The surface covered by this minibinder was a bed of strands bordered by loops, with several tryptophans and a cluster of acidic side chains. It belonged to a family 16 glycosyl hydrolase from Belnapia. All structures here were computed, and every effect on binding is a prediction rather than a measurement.

Target sequence: MANFFETFSRGVGQLNHTWGKIDASVAGQVTLTGNSGMMQWPSGASAGNGYGHYEVVASLKGNQAGPAILLWPGNDKWPGNEMDLAEIHNGNVYGTAHHKTSTGGDGYRTVTYSGVDESKPHKYTLDWTPGKLVFGVDGRTYGTITKNVGKDFEHGGIDAVFGALNNNSHTSVTVYEMSYTDTWMW

Starting binder: MTKDEMIQEFSERGIKSLGLDVEDFRAAYVASLPDNPTEDDIKSGFILIVRRKRIEKMEEEEQ

Predicted starting complex, target first:
């Protein structure tokens, strides 16, 4: 069974660390506009989101950078192992894996979700296992990253906090469902 | 760690990570925070300013 399921039937629910203008007036969804966000709380290195399977059902509108569905390092050690299930820029939707470079900067790799219309609701997925990230949309795998993949807290690294945000007056994010399942143990 | 120490630490990370001028990032970050920010405000503000600066860089490169 999932460690975390959120359907937004009663506002932001478990995404209880919020900022900016959030529209939770329609049961079953939350819309983020302007400069706004919702994240899990409490945070910390042992926040509880480690290896496993992550899902979000969302639409990302505006065809510009601003929207993000993300796993942020739980102890705020950034640059670090931020993992984005979905971001957009110029009509392209993609997943991103970040890491701290040897010189202390922010390194990253992307997986483009070619052919996906991000303005419609889609299920974006991430499987985080030792040394490996698998990015998917609607049950289809779009790419795998095996370099500079972070460890979770139980294995000497840092757990994540899961959330969504919007950083642009011309974009928006509507989130219908978010979940995490701790299934990597196999 | 104090709130001032958190803001200083996060500012230094942002400057280094994004290749920005020393005072430009910190001034923008501090200006984005409410008066007497909570620890939560400082953390969410860092996520926000980092991502805003990424967007600004992308837009500049497109011009």
């Amino acid at each position: 069974m999932a460690n975390f399921f959120e359907t937004f039937s009663r506002g932001v629910g478990q995404l209880n660390h919020t900022w900016g203008k959030i529209d939770a007036s329609v049961a079953g969804q939350v819309t983020l506009t302007g400069n706004s966000g919702m994240m899990q709380w409490p945070s910390g290195a042992s926040a509880g989101n480690g290896y496993g399977h992550y899902e979000v059902v969302a639409s990302l509108k505006g065809n510009q950078a601003g929207p993000a569905i993300l796993l942020w390092p739980g102890n705020d050690k950034w640059p670090g192992n931020e993992m984005d299930l979905a971001e957009i820029h110029n009509g392209n939707v993609y997943g991103t894996a970040h890491h701290k470079t040897s010189t202390g900067g922010d390194g990253y790799r992307t997986v483009t979700y070619s052919g996906v219309d991000e303005s419609k609701p889609h299920k974006y997925t991430l499987d985080w296992t030792p040394g490996k990230l698998v990015f998917g949309v609607d049950g289809r795998t779009y790419g795998t990253i095996t370099k500079n993949v972070g460890k979770d807290f139980e294995h000497g690294g840092i757990d994540a906090v899961f959330g969504a945000l919007n950083n642009n007056s011309h974009t928006s994010v509507t989130v219908y469902e978010m979940s995490y399942t701790d299934t990597w143990m196999w | 760690m104090t709130k001032d120490e958190m803001i200083q630490e996060f500012s230094e990370r942002g400057i280094k990570s994004l290749g920005l001028d020393v005072e430009d990032f910190r001034a923008a970050y501090v200006a984005s925070l409410p008066d007497n920010p909570t620890e939560d405000d400082i953390k969410s503000g860092f996520i926000l300013i980092v991502r805003r600066k990424r967007i600004e860089k992308m837009e500049e490169e497109e011009q």

The binder's third helix ran past target W19, W72 and the acids E82, D84 and E87, while its first helix met the target loop from D76 to P79. Each candidate was made from the baseline, the best design so far, and compared with it. Substitutions always refer to the binder.

The predicted effect of S44D+R51K on binding was negligible. Binder D44 stayed against target W19 and added a hydrogen bond to H17. Lysine at 51 kept arginine's positive charge and its salt bridges to the acidic cluster.

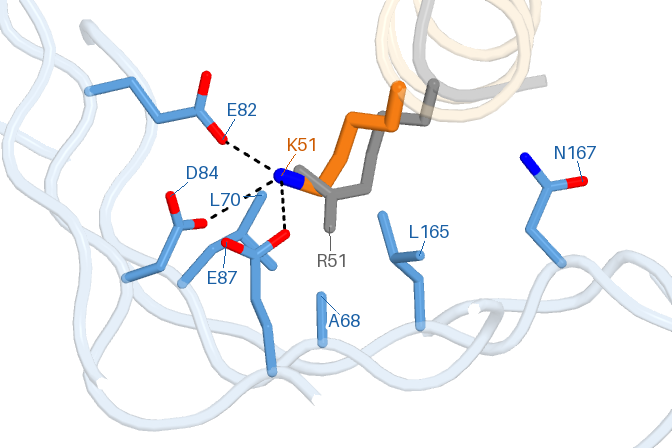
R51K near target E82, D84 and E87, with the old side chain gray, the new one orange and target residues blue. The close-ups each come from a single predicted structure, whose polar contacts are dashed; the text follows the consensus of the predictions, so the two can differ.

As a result of S17R, predicted affinity fell. The serine had rested against target W78 and P79, and the variant could not be placed reliably. Arginine was probably too large for this spot on the first helix.

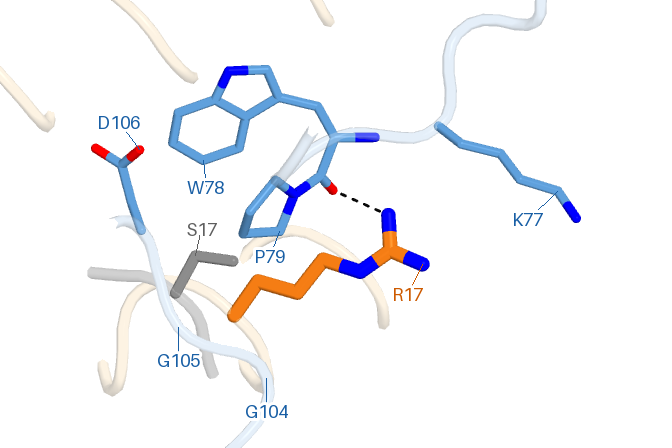
S17R beside target W78, P79 and D106.

After R52H, modelled binding was on par with the baseline. The arginine had only grazed target N167, and histidine made no lasting contact, so there was apparently little to lose.

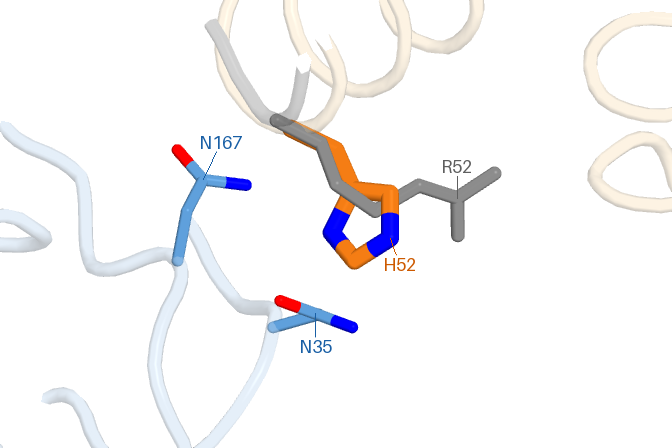
R52H near target N35 and N167.

Owing to K43Y+F46P, the complex was predicted to weaken. Binder K43 had hydrogen-bonded to target S43, and binder F46 had lain against target W72 and W78. No dependable arrangement emerged for the variant. Proline removes the aromatic ring and tends to break helices, although the tyrosine may also have contributed.

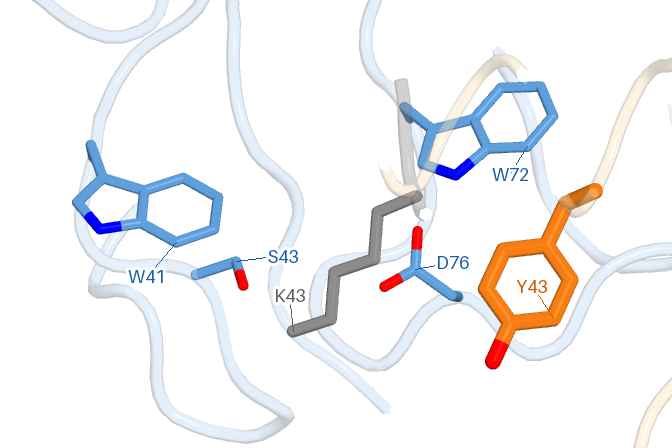
K43Y laid onto the earlier design's pose, near target W41, S43 and D76.

Carrying D40N+R51H, the binder was essentially unchanged in predicted binding. Binder N40 kept contact with target W41 and also reached H17. Histidine at 51 still touched target L165 but gave up the salt bridges, suggesting that they brought little net benefit. Pairing charges in an interface often barely repays the cost of removing their water.

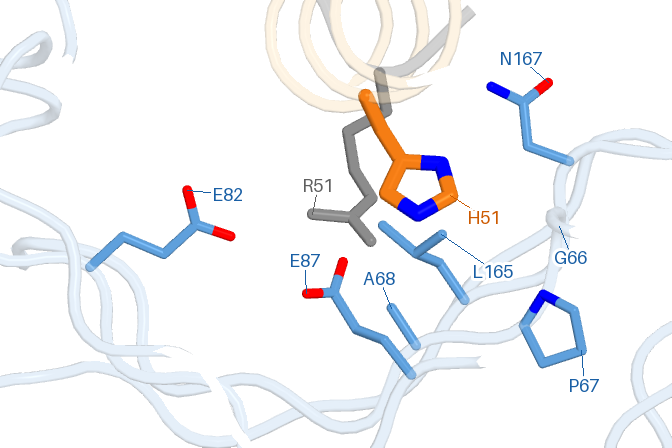
R51H among target E82, E87 and L165.

The computed verdict on V50L was steady binding. Leucine leaned on target W78 as valine had, so a slightly larger aliphatic side chain seemed to fit.

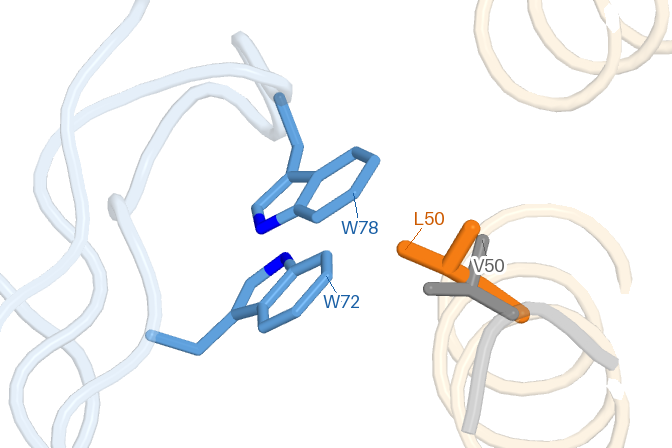
V50L beside target W72 and W78.

R54G had no appreciable effect on predicted binding. Glycine gave up salt bridges to target E82 and D106 and a hydrogen bond to H98. These polar contacts apparently mattered less than their appearance suggested, and the starting design remained the baseline.

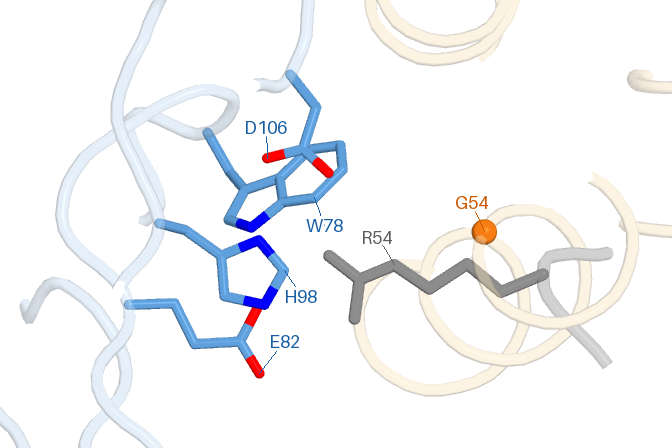
R54G near target E82, H98 and D106.

With R51F, predicted affinity rose, and this candidate became the baseline. In place of arginine's salt bridges, the ring reached from the third helix to nestle among target A68, L70, W72, E82 and L165. Despite the nearby acids, much of this pocket was nonpolar, and phenylalanine probably suited it better than arginine, lysine or histidine.

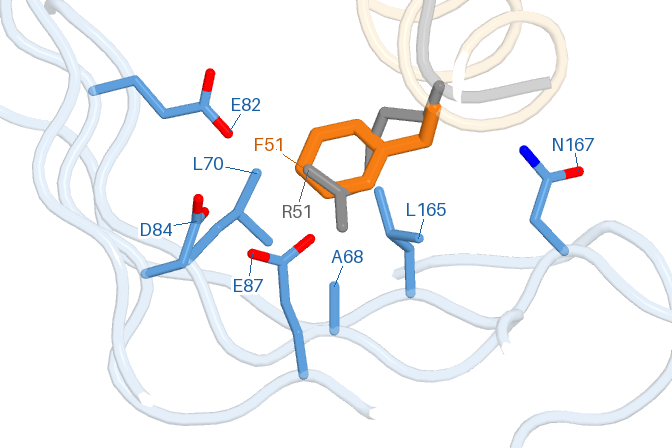
R51F among target A68, L70, E82 and L165.

Modelled binding after K43L+R52K was worse than the baseline's. Leucine at 43 still touched target D76 but lost the contact with W41 and the hydrogen bond to S43. Binder position 52 stayed at the fringe of the interface, making K43L the likelier cause, though it was not tested alone.

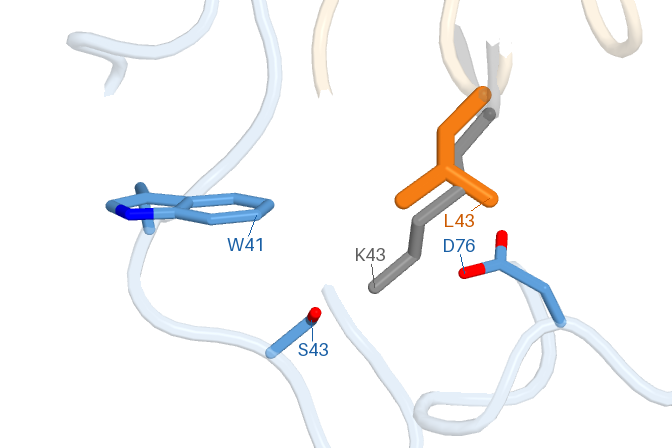
K43L near target W41, S43 and D76.

S17R+I47L weakened the predicted complex greatly, leaving no trustworthy placement. Binder I47 had rested on target W72, and leucine's different branching may have disturbed that fit. However, S17R had already been unfavorable alone, so the share due to I47L was unknown.

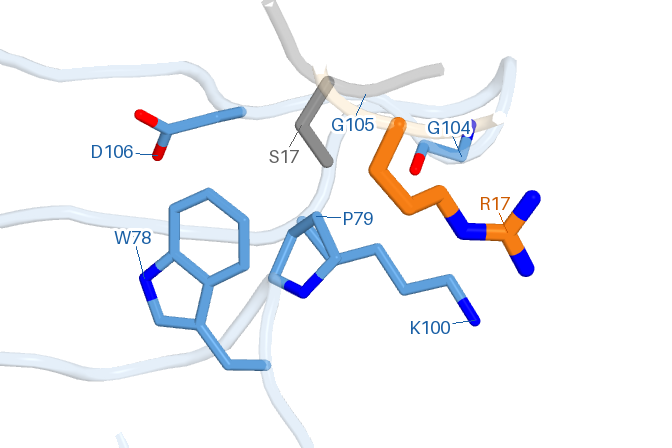
S17R near target W78, P79 and K100.

Carrying S17G, the binder was greatly improved in predicted binding and became the baseline, with F51 retained. Serine's contacts with target W78 and P79 gave way to a hydrogen bond between the backbones of binder G17 and target D106. Removing the side chain plausibly let the first helix approach that loop closely enough, outweighing glycine's usual cost in a helix.

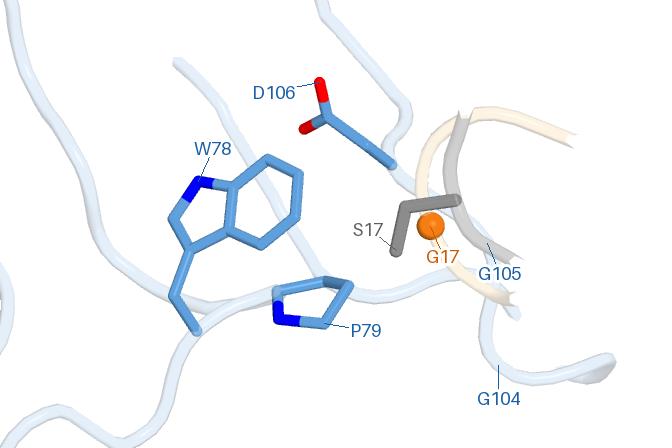
S17G beside target W78, P79, G105 and D106.

For R13K+K16G, the computed verdict was poorer binding. Lysine at 13 kept the hydrogen bond to the backbone of target D76 but lost contact with W78. Glycine at 16 lost a hydrogen bond to the backbone of target T103 and only brushed G104 and G105. Either loss could have loosened the first helix's hold.

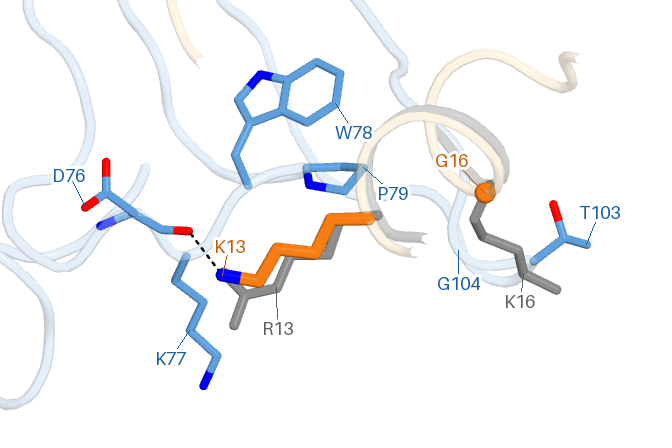
R13K+K16G near target D76, W78, T103 and G104.

The predicted effect of V50W was strongly unfavorable. Valine had fitted against target W72 and W78, and the variant had no well-defined position on the target. A bulky indole probably overfilled a space that had earlier accepted leucine.

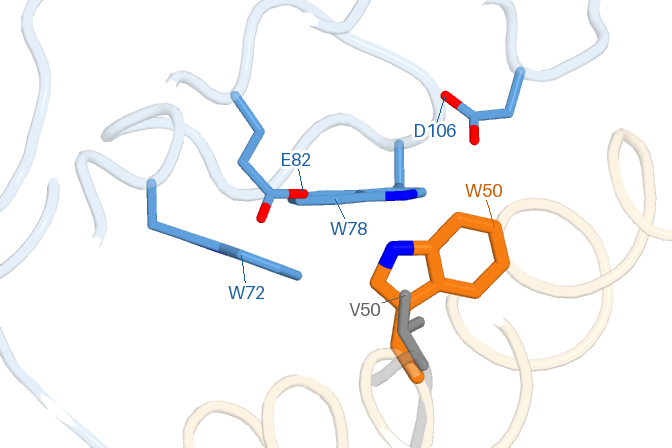
V50W beside target W72 and W78.

As a result of G17L+F51Y, much predicted affinity was lost, and the binder could not be placed with confidence. Leucine may have blocked the backbone approach to target D106, while tyrosine may have pushed a hydroxyl into the pocket by target L70 and L165. The two effects could not be separated.

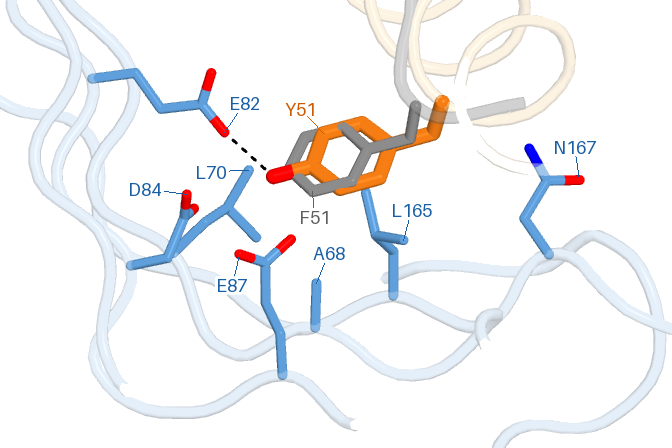
F51Y among target A68, L70, E82 and L165.

After V50A, modelled binding fell below the baseline's. Alanine scarcely reached target W72 and W78, where valine had sat snugly. Taken with the leucine and tryptophan results, this pointed to a need for a medium-sized hydrophobic side chain.

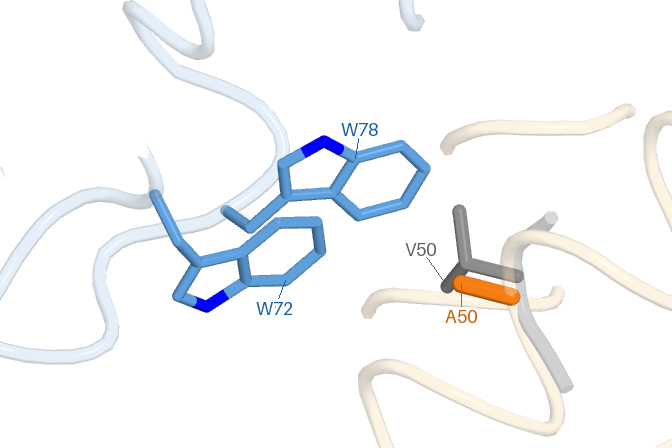
V50A beside target W72 and W78.

Owing to G17E, the modelled complex weakened sharply. Glutamate pressed against target W78 and D106, and the backbone hydrogen bond disappeared. Bulk was again a likely problem, compounded here by a negative charge next to that of target D106.

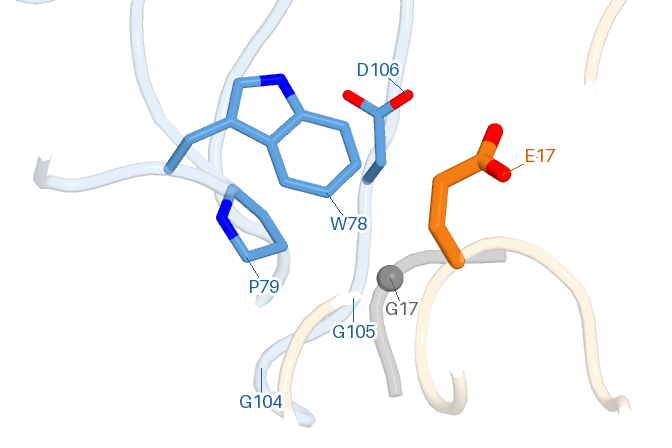
G17E near target W78 and D106.

Carrying F46S, the binder was severely impaired in predicted binding and found no reliable placement. A small polar serine presumably could not replace the ring's broad contact with target W72 and W78. Unlike the earlier pair containing proline, this substitution isolated the importance of binder F46.

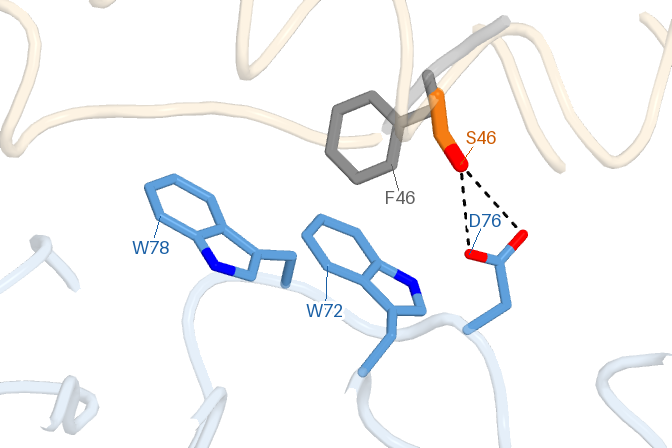
F46S near target W72, D76 and W78.

The computed verdict on I15A+L48Q was improved binding, and both substitutions were kept. Like leucine, glutamine at 48 lay against target W19 and bonded through its own backbone to target N167. It added hydrogen bonds to target W19 and the backbone of N166, along with packing against N35 and N167. An amide plausibly suited this asparagine-rich patch. Nearby, binder R52 engaged the backbone of target N167, while binder R54 exchanged a salt bridge with target D106 for one with E87. Binder position 15 made no consistent target contact before or after, so the contacts pointed toward L48Q, but neither substitution was tested alone.

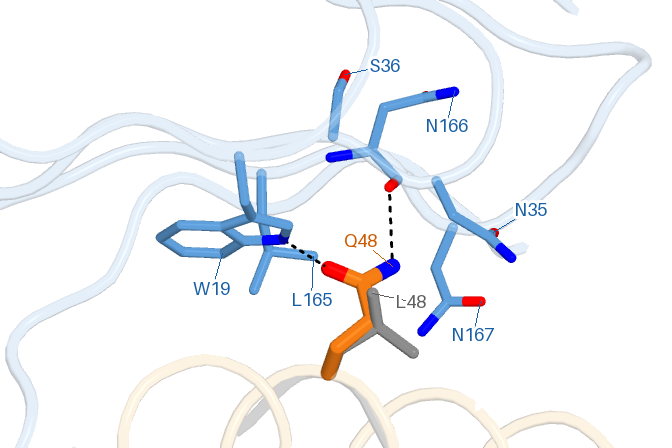
L48Q among target W19, N35, N166 and N167.

The best design overall carried I15A+S17G+L48Q+R51F. Its interface was modelled with confidence, and it was predicted to bind far better than the start.

Final binder: MTKDEMIQEFSERGAKGLGLDVEDFRAAYVASLPDNPTEDDIKSGFIQIVFRKRIEKMEEEEQ

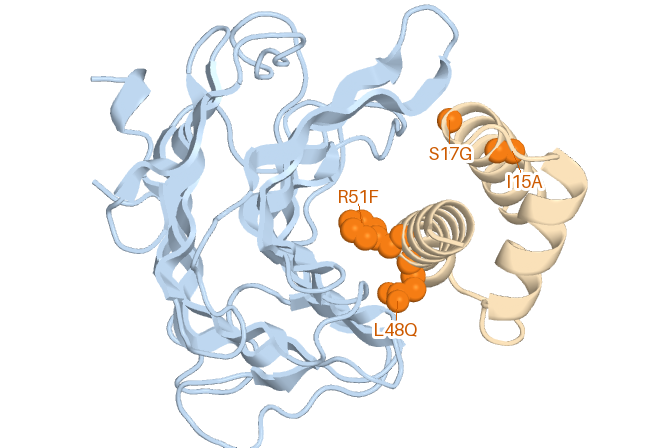
The whole final complex, with the target pale blue, the binder pale orange and side chains that differ from the start as orange spheres.

For this target, the predictions favored a hydrophobic center on the binder's third helix: phenylalanine at 46 and a medium aliphatic residue at 50 against target W72 and W78, isoleucine at 47 alongside, and phenylalanine at 51 in the pocket of target A68, L70 and L165. On the first helix they strongly favored glycine at 17, whose backbone met that of target D106. With less certainty, because the evidence came from paired substitutions, they favored hydrogen-bonding side chains around this center: binder R13, K16, K43 and Q48.

Salt bridges from binder positions 51 and 54 appeared dispensable, so the target's acids did not each need an opposing charge. The predictions argued against bulky or charged residues at 17, losing the ring at 46, and either a very small or a very large side chain at 50.